# Side-chain replacements in a nanobody designed against biotin carboxyl carrier protein

The target is the biotin carboxyl carrier protein of acetyl-CoA carboxylase from Klebsiella pneumoniae.

Target sequence: VLIRNMTYAAPEATDVAGDGKIRAPMDGAVVNILVNEGDQVVKGQTLLILEAMKIQQQIKSELDGVVAEILGQQGQQVKKRQMLFSIQI

Starting nanobody, numbered sequentially along the chain: QVQLQESGGGLVQAGGSLRLSCAASGSTLSDYNVTWYRQAPGKQREWVATMDIFGNIYYASSVEGRFTLSRDNAKNTVYLQMNSLKPEDTAVYYCNLRANNDNYWGQGTQVTVSS

Predicted structure:
């Protein structure tokens, strides 16, 4: 008796934004850091304030998790896509 | 100098209630994320609840529905109302203020829930 293996297609790679790495959405300056390493955070919670073109932007967690690493520093100029936080599930 | 004073801890029977206070001097509480943490002997510090600088409130799943965080700006004080207390809630409770490069901690208040 031959047993035929059925192969399911692997899911496509997930969106980078859902990987727990929170990145600057634009160039700007870090003006306020609001959380500590080890904090439990929820999706939508503001972690940091970024100022771009004199307008403050709230940088929010994209998932529930624990703040593993804070990479941004107050006063730091950051570029679009620069990693600011690592959130561990 | 920023100073935080937690108070309101004590011994209470399971099912009872306590209200913890975190009074600040030398700062305005509404400029900070205000977080309660707790730590039982031999365990890691556990996040309990945060009120952010915008007034949004977040709770740990273990306390949601039982604990309520509030603020009185005139008294520069944050309250943690703890209802339906369980022995598992026994811990030292700490108040924390976080914003900018500031990271201030109180000395904690003991909560003991007996069965």
């Amino acid at each position: 008796v031959l047993i035929r293996n059925m192969t399911y297609a692997a899911p496509e790679a997930t969106d980078v934004a859902g990987d727990g790495k929170i990145r600057a959405p634009m160039d700007g300056a870090v003006v306020n850091i609001l959380v500590n390493e080890g904090d439990q955070v929820v999706k939508g919670q503001t972690l940091l304030i970024l100022e771009a073109m004199k307008i403050q932007q709230q940088i929010k967690s994209e998932l529930d998790g624990v703040v593993a690493e804070i990479l941004g520093q107050q006063g730091q100029q950051v570029k679009k896509r620069q990693m600011l936080f690592s959130i561990q599930i | 100098q920023v100073q935080l004073q937690e108070s309101g801890g004590g011994l209470v029977q399971a099912g009872g209630s306590l209200r913890l206070s975190c009074a600040a001097s030398g700062s305005t509480l509404s400029d900070y994320n205000v977080t309660w943490y707790r730590q039982a002997p031999g365990k890691q510090r556990e996040w309990v609840a945060t009120m952010d600088i915008f007034g949004n409130i977040y709770y740990a799943s273990s306390v949601e529905g039982r604990f309520t965080l509030s603020r009185d700006n005139a008294k520069n004080t944050v309250y943690l109302q703890m209802n339906s207390l369980k022995p598992e809630d026994t811990a030292v409770y700490y108040c924390n203020l976080r914003a900018n490069n500031d990271n201030y901690w109180g000395q904690g208040t003991q909560v003991t829930v007996s069965s």

All structures here are predicted, and every binding outcome is computed from their interfaces rather than measured.

## Position 54 in CDR2 and position 99 in CDR3

The first mutant changes nanobody Phe54 to Trp and is predicted to destabilize the complex severely relative to the starting design. Phe54 rests against target Thr46, Ile49 and Gln58, whereas the Trp mutant cannot be placed on the target with confidence. The larger indole ring may be more than this shallow-contact position can accommodate. The starting design remains the incumbent, the best design so far and the parent of the next mutant.

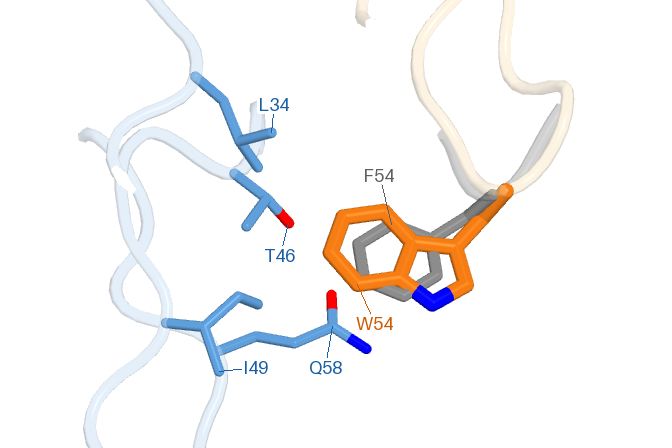
Phe54 to Trp, laid onto the earlier pose near target Leu34, Thr46, Ile49 and Gln58, with the old side chain gray, the new one orange and target residues blue. Each close-up shows one of several predicted models, with close polar atoms joined by dashes; a bond that most other predictions lack is treated as absent in the text.

Changing Phe54 to Leu together with Ala99 to Leu is predicted to stabilize the complex. Leu54 keeps the contacts with target Ile49 and Gln58 but gives up Thr46. In CDR3, Ala99 only grazes target Asn32, Ile33 and Leu34, while the longer Leu99 settles against Asn32 and Leu34, plausibly burying more nonpolar surface.

Nearby, nanobody Asp52 gains contact with target Leu34, and Ile53 with Asn32 and Ile49. Nanobody Arg98 loses its contact with Leu34, and Asn100 a backbone hydrogen bond to Asn32. This mutant alone cannot assign the gain to either replacement, and both enter the new incumbent.

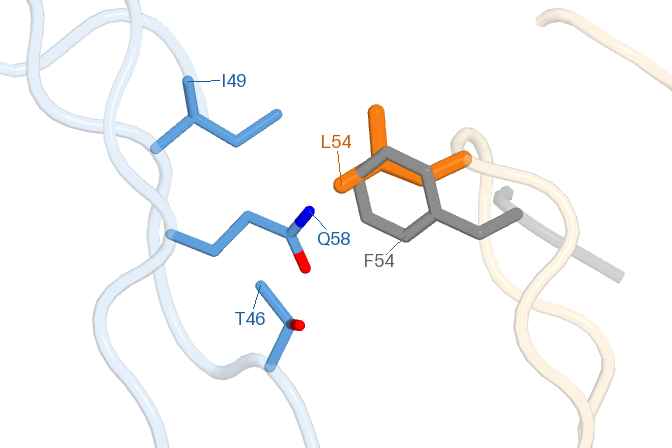
Phe54 to Leu, shown with target Thr46, Ile49 and Gln58.

## Arg98 in CDR3 and the CDR2 residues Ile53 and Tyr59

A large predicted destabilization follows when nanobody Arg98 is changed to Gln. In the incumbent, Arg98 lies against target Asn36 and forms a salt bridge with Asp39. Gln can donate hydrogen bonds, but it is shorter and uncharged, and the mutant has no dependable binding geometry. Loss of the charge pair is a likely cause, and Arg98 stays.

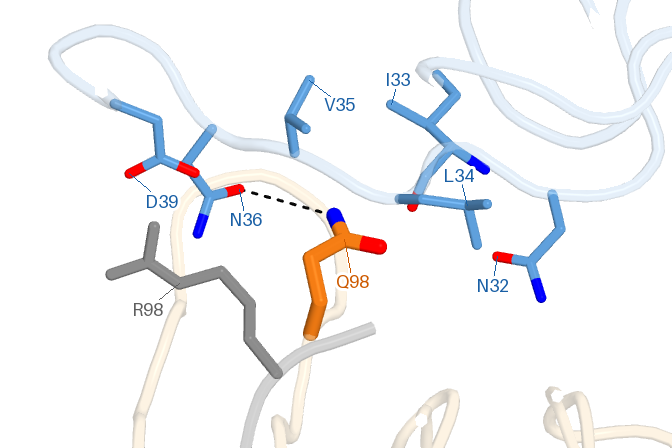
Arg98 to Gln, shown with target Asn32, Ile33, Leu34, Val35, Asn36 and Asp39.

Ile53 to Met, in CDR2, is also predicted to destabilize the complex sharply. Ile53 touches target Asn32, Leu34 and Ile49, of which Met53 retains only Leu34. Nanobody Asp52 and Leu99 both lose their own contacts with Leu34. Because Met is also hydrophobic, shape seems to matter here: a flexible, unbranched chain may support the surrounding residues less well than compact Ile. The replacement is discarded.

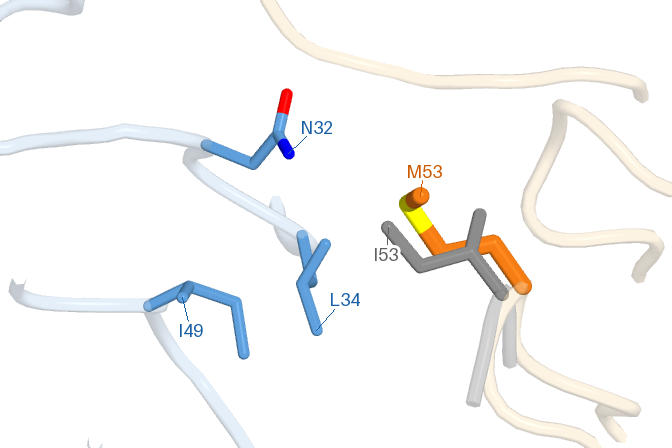
Ile53 to Met, shown with target Asn32, Leu34 and Ile49.

The mutant carrying Tyr59 to Arg, further along CDR2, is predicted to stabilize the complex. Both the old and the new side chain make only glancing contact with target Val42. Elsewhere, nanobody Ile53 loses contact with target Asn32, and Asn100 loses a hydrogen bond to Gln74. These contacts do not explain the improvement. Arg59 is carried forward in the new incumbent.

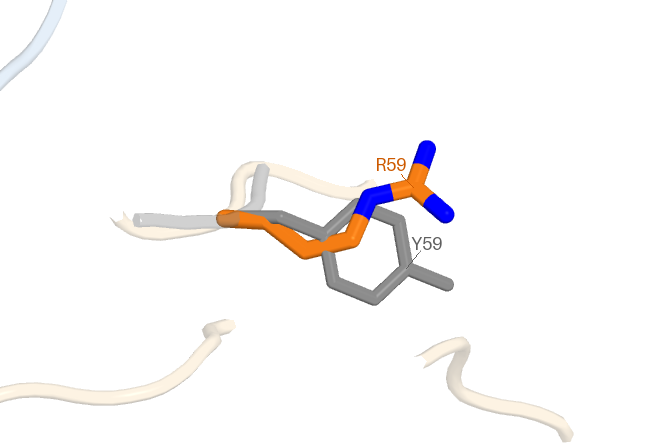
Tyr59 to Arg, with no target residue close enough to be drawn.

With nanobody Arg98 changed to His, the complex is predicted to be strongly destabilized. The modelled placement becomes unreliable, leaving no clear substitute for the Arg contacts with target Asn36 and Asp39. His is shorter and mostly uncharged at neutral pH, so it is probably a poor partner for the Asp39 carboxylate. The incumbent is unchanged.

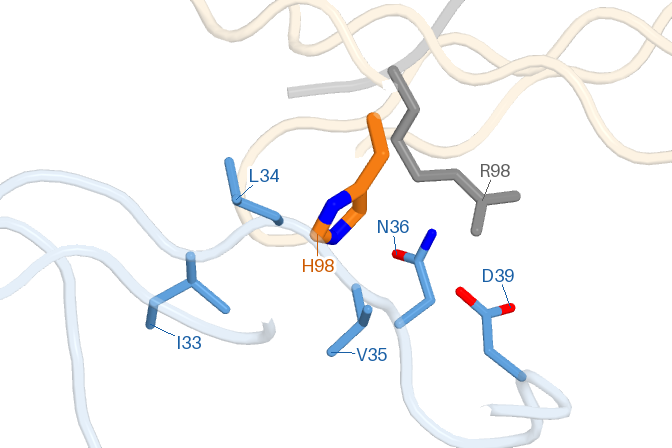
Arg98 to His, shown with target Ile33, Leu34, Val35, Asn36 and Asp39.

Arg98 to Ala is likewise predicted to destabilize the complex by a wide margin. A methyl group offers neither a long chain to lie along target Asn36 nor a charge to pair with Asp39, and no convincing arrangement of the complex emerges. Since Ala is unlikely to clash, the result suggests that Arg98 contributes actively to the interface. It is retained.

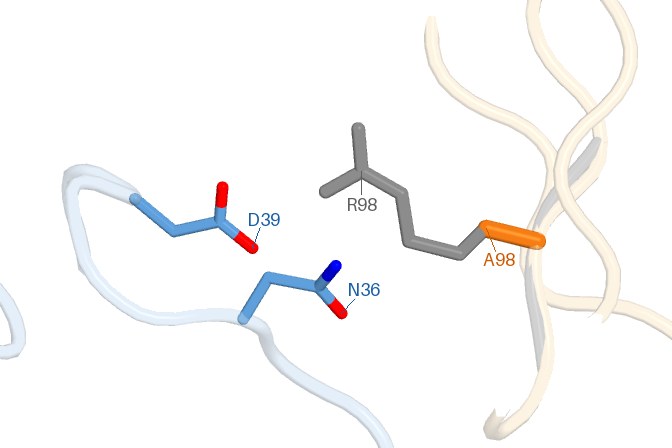
Arg98 to Ala, laid onto the earlier pose beside target Asn36 and Asp39.

## The CDR2 tip and the CDR3 residues Arg98 and Asn100

Returning nanobody Leu54 to Phe is predicted to leave the stability of the complex about the same. In the current incumbent, Leu54 touches only target Gln58, and Phe54 adds Ile49. Meanwhile, nanobody Asn33 and Leu99 lose contact with target Leu34, which may offset that addition.

Position 54 thus accepts either residue. This points to Leu99 as the likelier source of the earlier double mutant's gain, although the comparison now includes Arg59. The incumbent keeps Leu54.

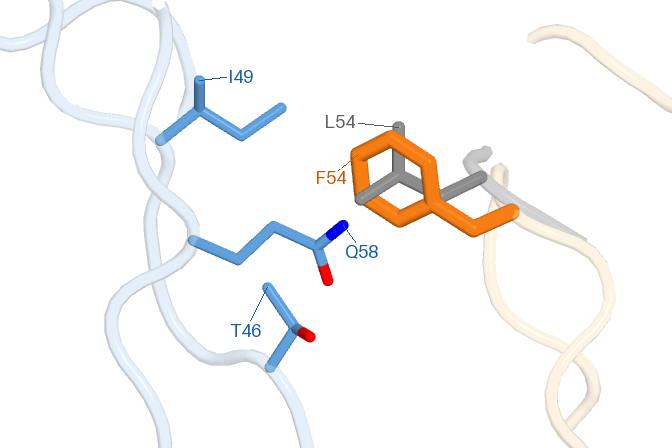
Leu54 to Phe, shown with target Thr46, Ile49 and Gln58.

Changing Asn100 to Tyr in CDR3 is predicted to destabilize the complex greatly. Asn100 hydrogen-bonds to target Asn32 and to the backbone of target Ile33, pairs with Ile33 backbone to backbone, and rests against Gln74. Its small amide can both donate and accept hydrogen bonds close to the main chain. A bulky phenol probably cannot reproduce this geometry, and the mutant's position on the target is uncertain. Asn100 stays.

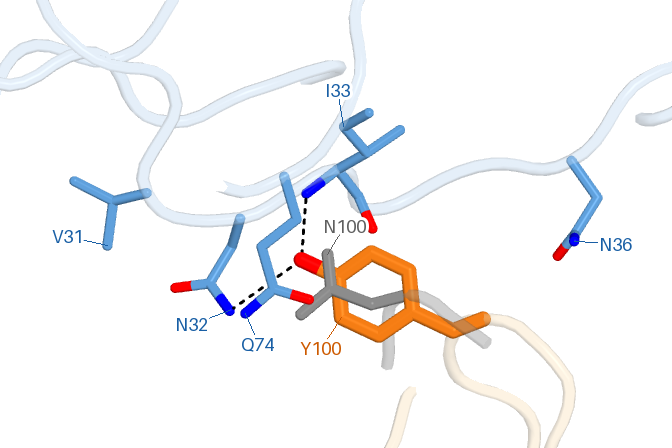
Asn100 to Tyr, shown with target Val31, Asn32, Ile33, Asn36 and Gln74.

For nanobody Arg98 to Ser, the prediction is again a severe destabilization of the complex. The short hydroxyl side chain is unlikely to reach target Asp39 or cover Asn36 as Arg does, and the model finds no trustworthy fit. Gln, His, Ala and Ser differ in size and polarity, but none combines long reach with a stable positive charge, which appears to be the requirement. The incumbent stands.

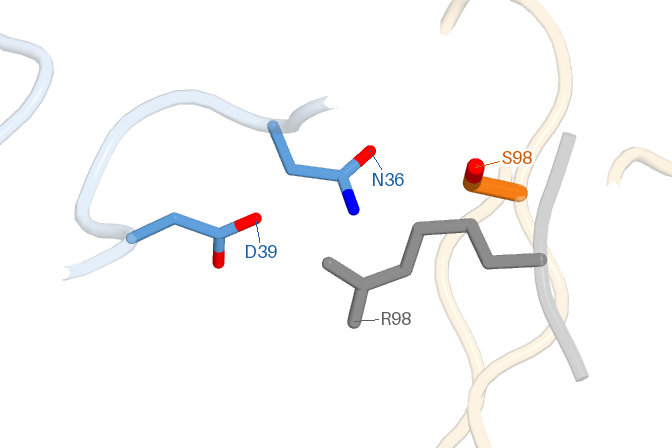
Arg98 to Ser, shown with target Asn36 and Asp39.

The mutant with nanobody Asn100 changed to Thr is predicted to destabilize the complex heavily. The network with target Asn32, Ile33 and Gln74 gives way to a poorly defined association. Thr is small and polar, so bulk alone cannot account for both results at this position. More likely, the site needs the particular donor and acceptor arrangement of the Asn amide, or the loop shape that Asn allows. Thr is not adopted.

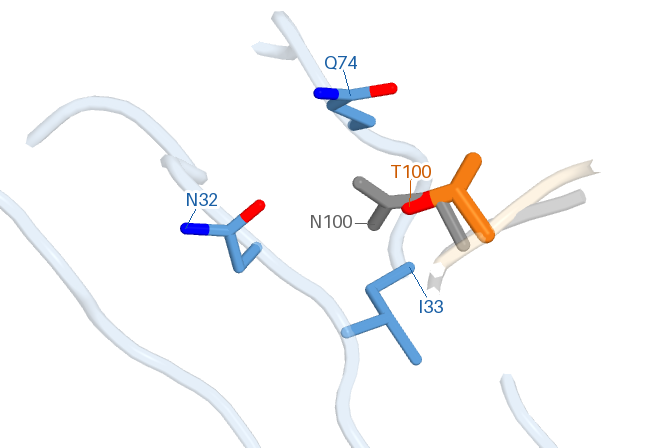
Asn100 to Thr, laid onto the earlier pose beside target Asn32, Ile33 and Gln74.

Ile53 to Asn, in CDR2, brings a large predicted destabilization of the complex. In this incumbent, Ile53 makes a nonpolar contact with target Leu34, whereas the Asn mutant is not reliably positioned. Asn is of similar size, but its amide would face a hydrocarbon side chain that cannot hydrogen-bond to it. This suggests that position 53 needs hydrophobicity as well as shape, and Ile remains.

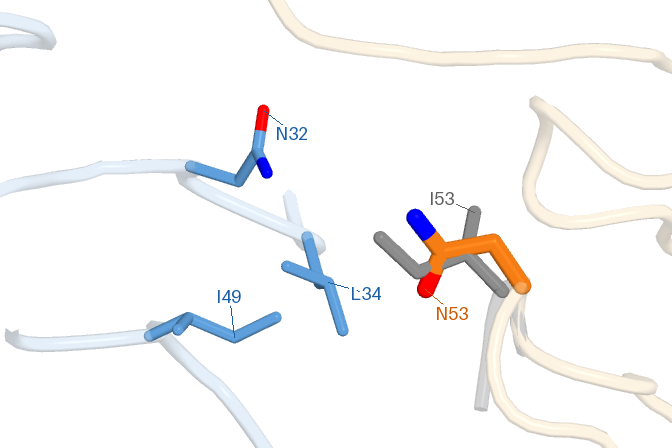
Ile53 to Asn, laid onto the earlier pose beside target Asn32, Leu34 and Ile49.

## Residues facing target Leu34 and the Val42 to Thr46 loop

In CDR1, changing nanobody Asn33 to Val is predicted to stabilize the complex. Asn33 touches target Leu34 and hydrogen-bonds to its backbone. Val33 gives up that bond but keeps the contact, and nanobody Asn100 regains its hydrogen bond to target Gln74. A small hydrophobic side chain may suit Leu34 better than an amide, which must shed water to enter the interface. The restored bond may also contribute. This mutant becomes the incumbent.

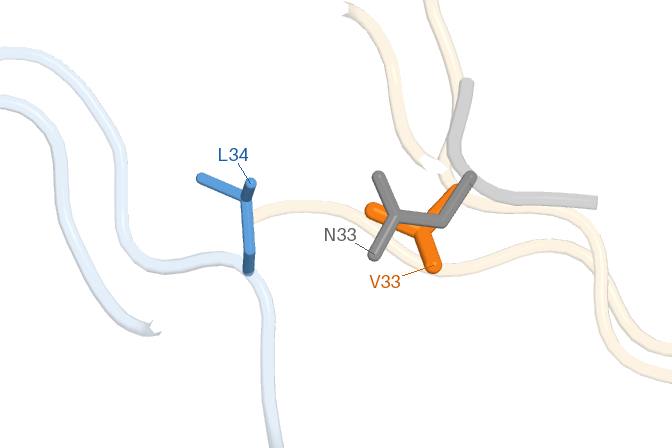
Nanobody Asn33 to Val, shown with target Leu34.

The next mutant combines nanobody Tyr58 to Ser with Leu99 to Asn and is predicted to destabilize the complex drastically. Tyr58, in CDR2, lies against target Val42 and Gln45 and hydrogen-bonds to the backbone of Thr46, while Leu99 covers Asn32 and Leu34. Ser lacks the ring and its reach, and Asn puts a polar group beside Leu34. The mutant yields no credible binding mode, but the share of each replacement cannot be separated. Neither is kept.

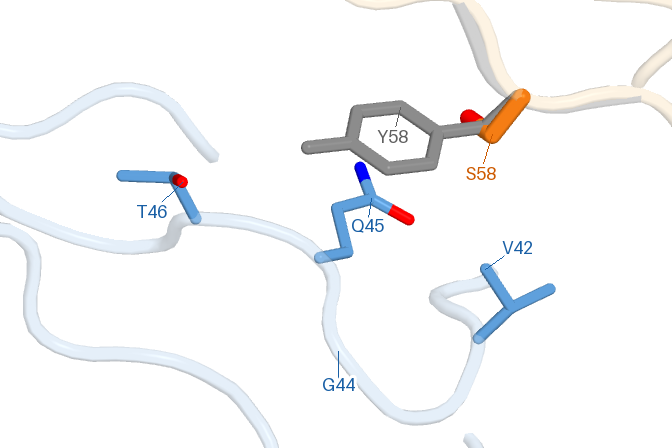
Nanobody Tyr58 to Ser, laid onto the earlier pose beside target Val42, Gly44, Gln45 and Thr46.

Nanobody Ile53 to Trp is predicted to cause a major destabilization of the complex. Ile53 now contacts target Asn32 and Leu34, and with Trp the placement of the nanobody is left in doubt. The indole may crowd a site that nanobody Leu99 also approaches. Taken with Met and Asn, the result suggests a preference for a compact, branched, nonpolar side chain. The incumbent keeps Ile53.

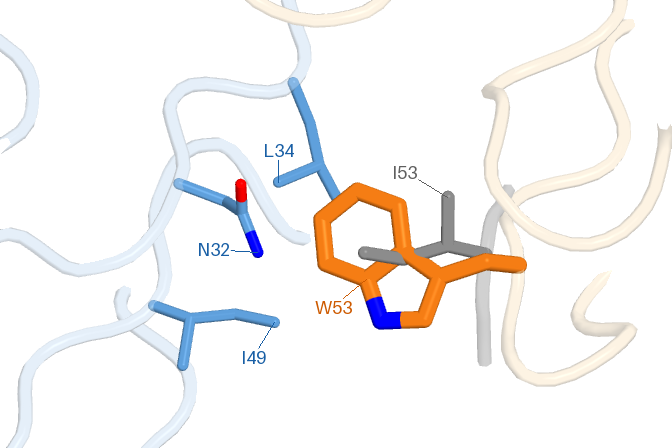
Ile53 to Trp, laid onto the earlier pose beside target Asn32, Leu34 and Ile49.

When nanobody Tyr58 is changed to Ile, the complex is predicted to be greatly destabilized. Ile is hydrophobic, but it has neither a flat ring to lay against target Val42 and Gln45 nor a hydroxyl to offer the Thr46 backbone. No well-supported complex results. Position 58 is therefore sensitive on its own, although the roles of ring and hydroxyl remain unseparated. Tyr58 stays.

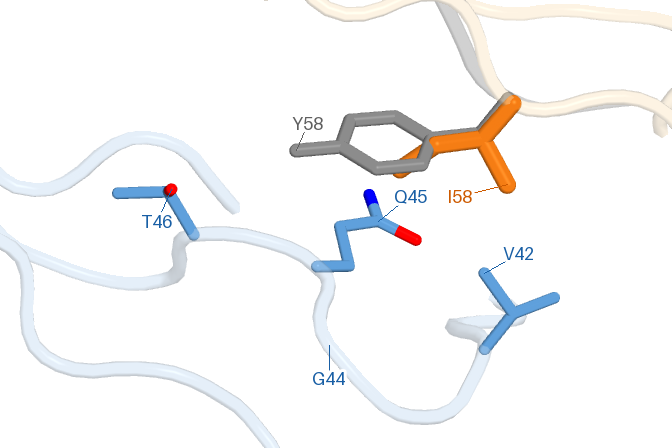
Nanobody Tyr58 to Ile, laid onto the earlier pose beside target Val42, Gly44, Gln45 and Thr46.

## The interface as a whole

The best design carries Asn33 to Val, Phe54 to Leu, Tyr59 to Arg and Ala99 to Leu. It is predicted to form a much more stable complex than the starting nanobody, with a confidently modelled interface.

Final sequence: QVQLQESGGGLVQAGGSLRLSCAASGSTLSDYVVTWYRQAPGKQREWVATMDILGNIYRASSVEGRFTLSRDNAKNTVYLQMNSLKPEDTAVYYCNLRLNNDNYWGQGTQVTVSS

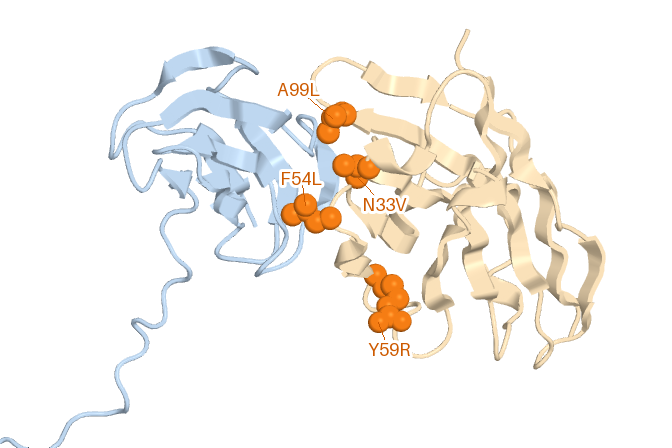
The whole final complex, with the target pale blue, the nanobody pale orange and side chains that differ from the start as orange spheres.

The predictions favor compact hydrophobic side chains around target Leu34, supplied by nanobody Val33, Ile53 and probably Leu99. Position 54 can be Leu or Phe against target Ile49 and Gln58. Arg is favored over Tyr at position 59, for reasons the contacts do not reveal. Nanobody Asp52 touches target Leu34, and framework Trp47 touches Gln40 and Val42, but neither was varied.

Around this core, the predictions favor specific polar partners. Nanobody Arg98 provides a long, positive side chain for target Asp39, and Asn100 a small amide for Asn32, the Ile33 backbone and Gln74. Nanobody Tyr58 offers a hydroxyl-bearing ring to the loop from Val42 to Thr46. On these predictions, a binder should avoid shorter, uncharged residues at 98, Tyr or Thr at 100, a small or aliphatic residue at 58, Trp at 54, and polar, flexible or oversized side chains at 53.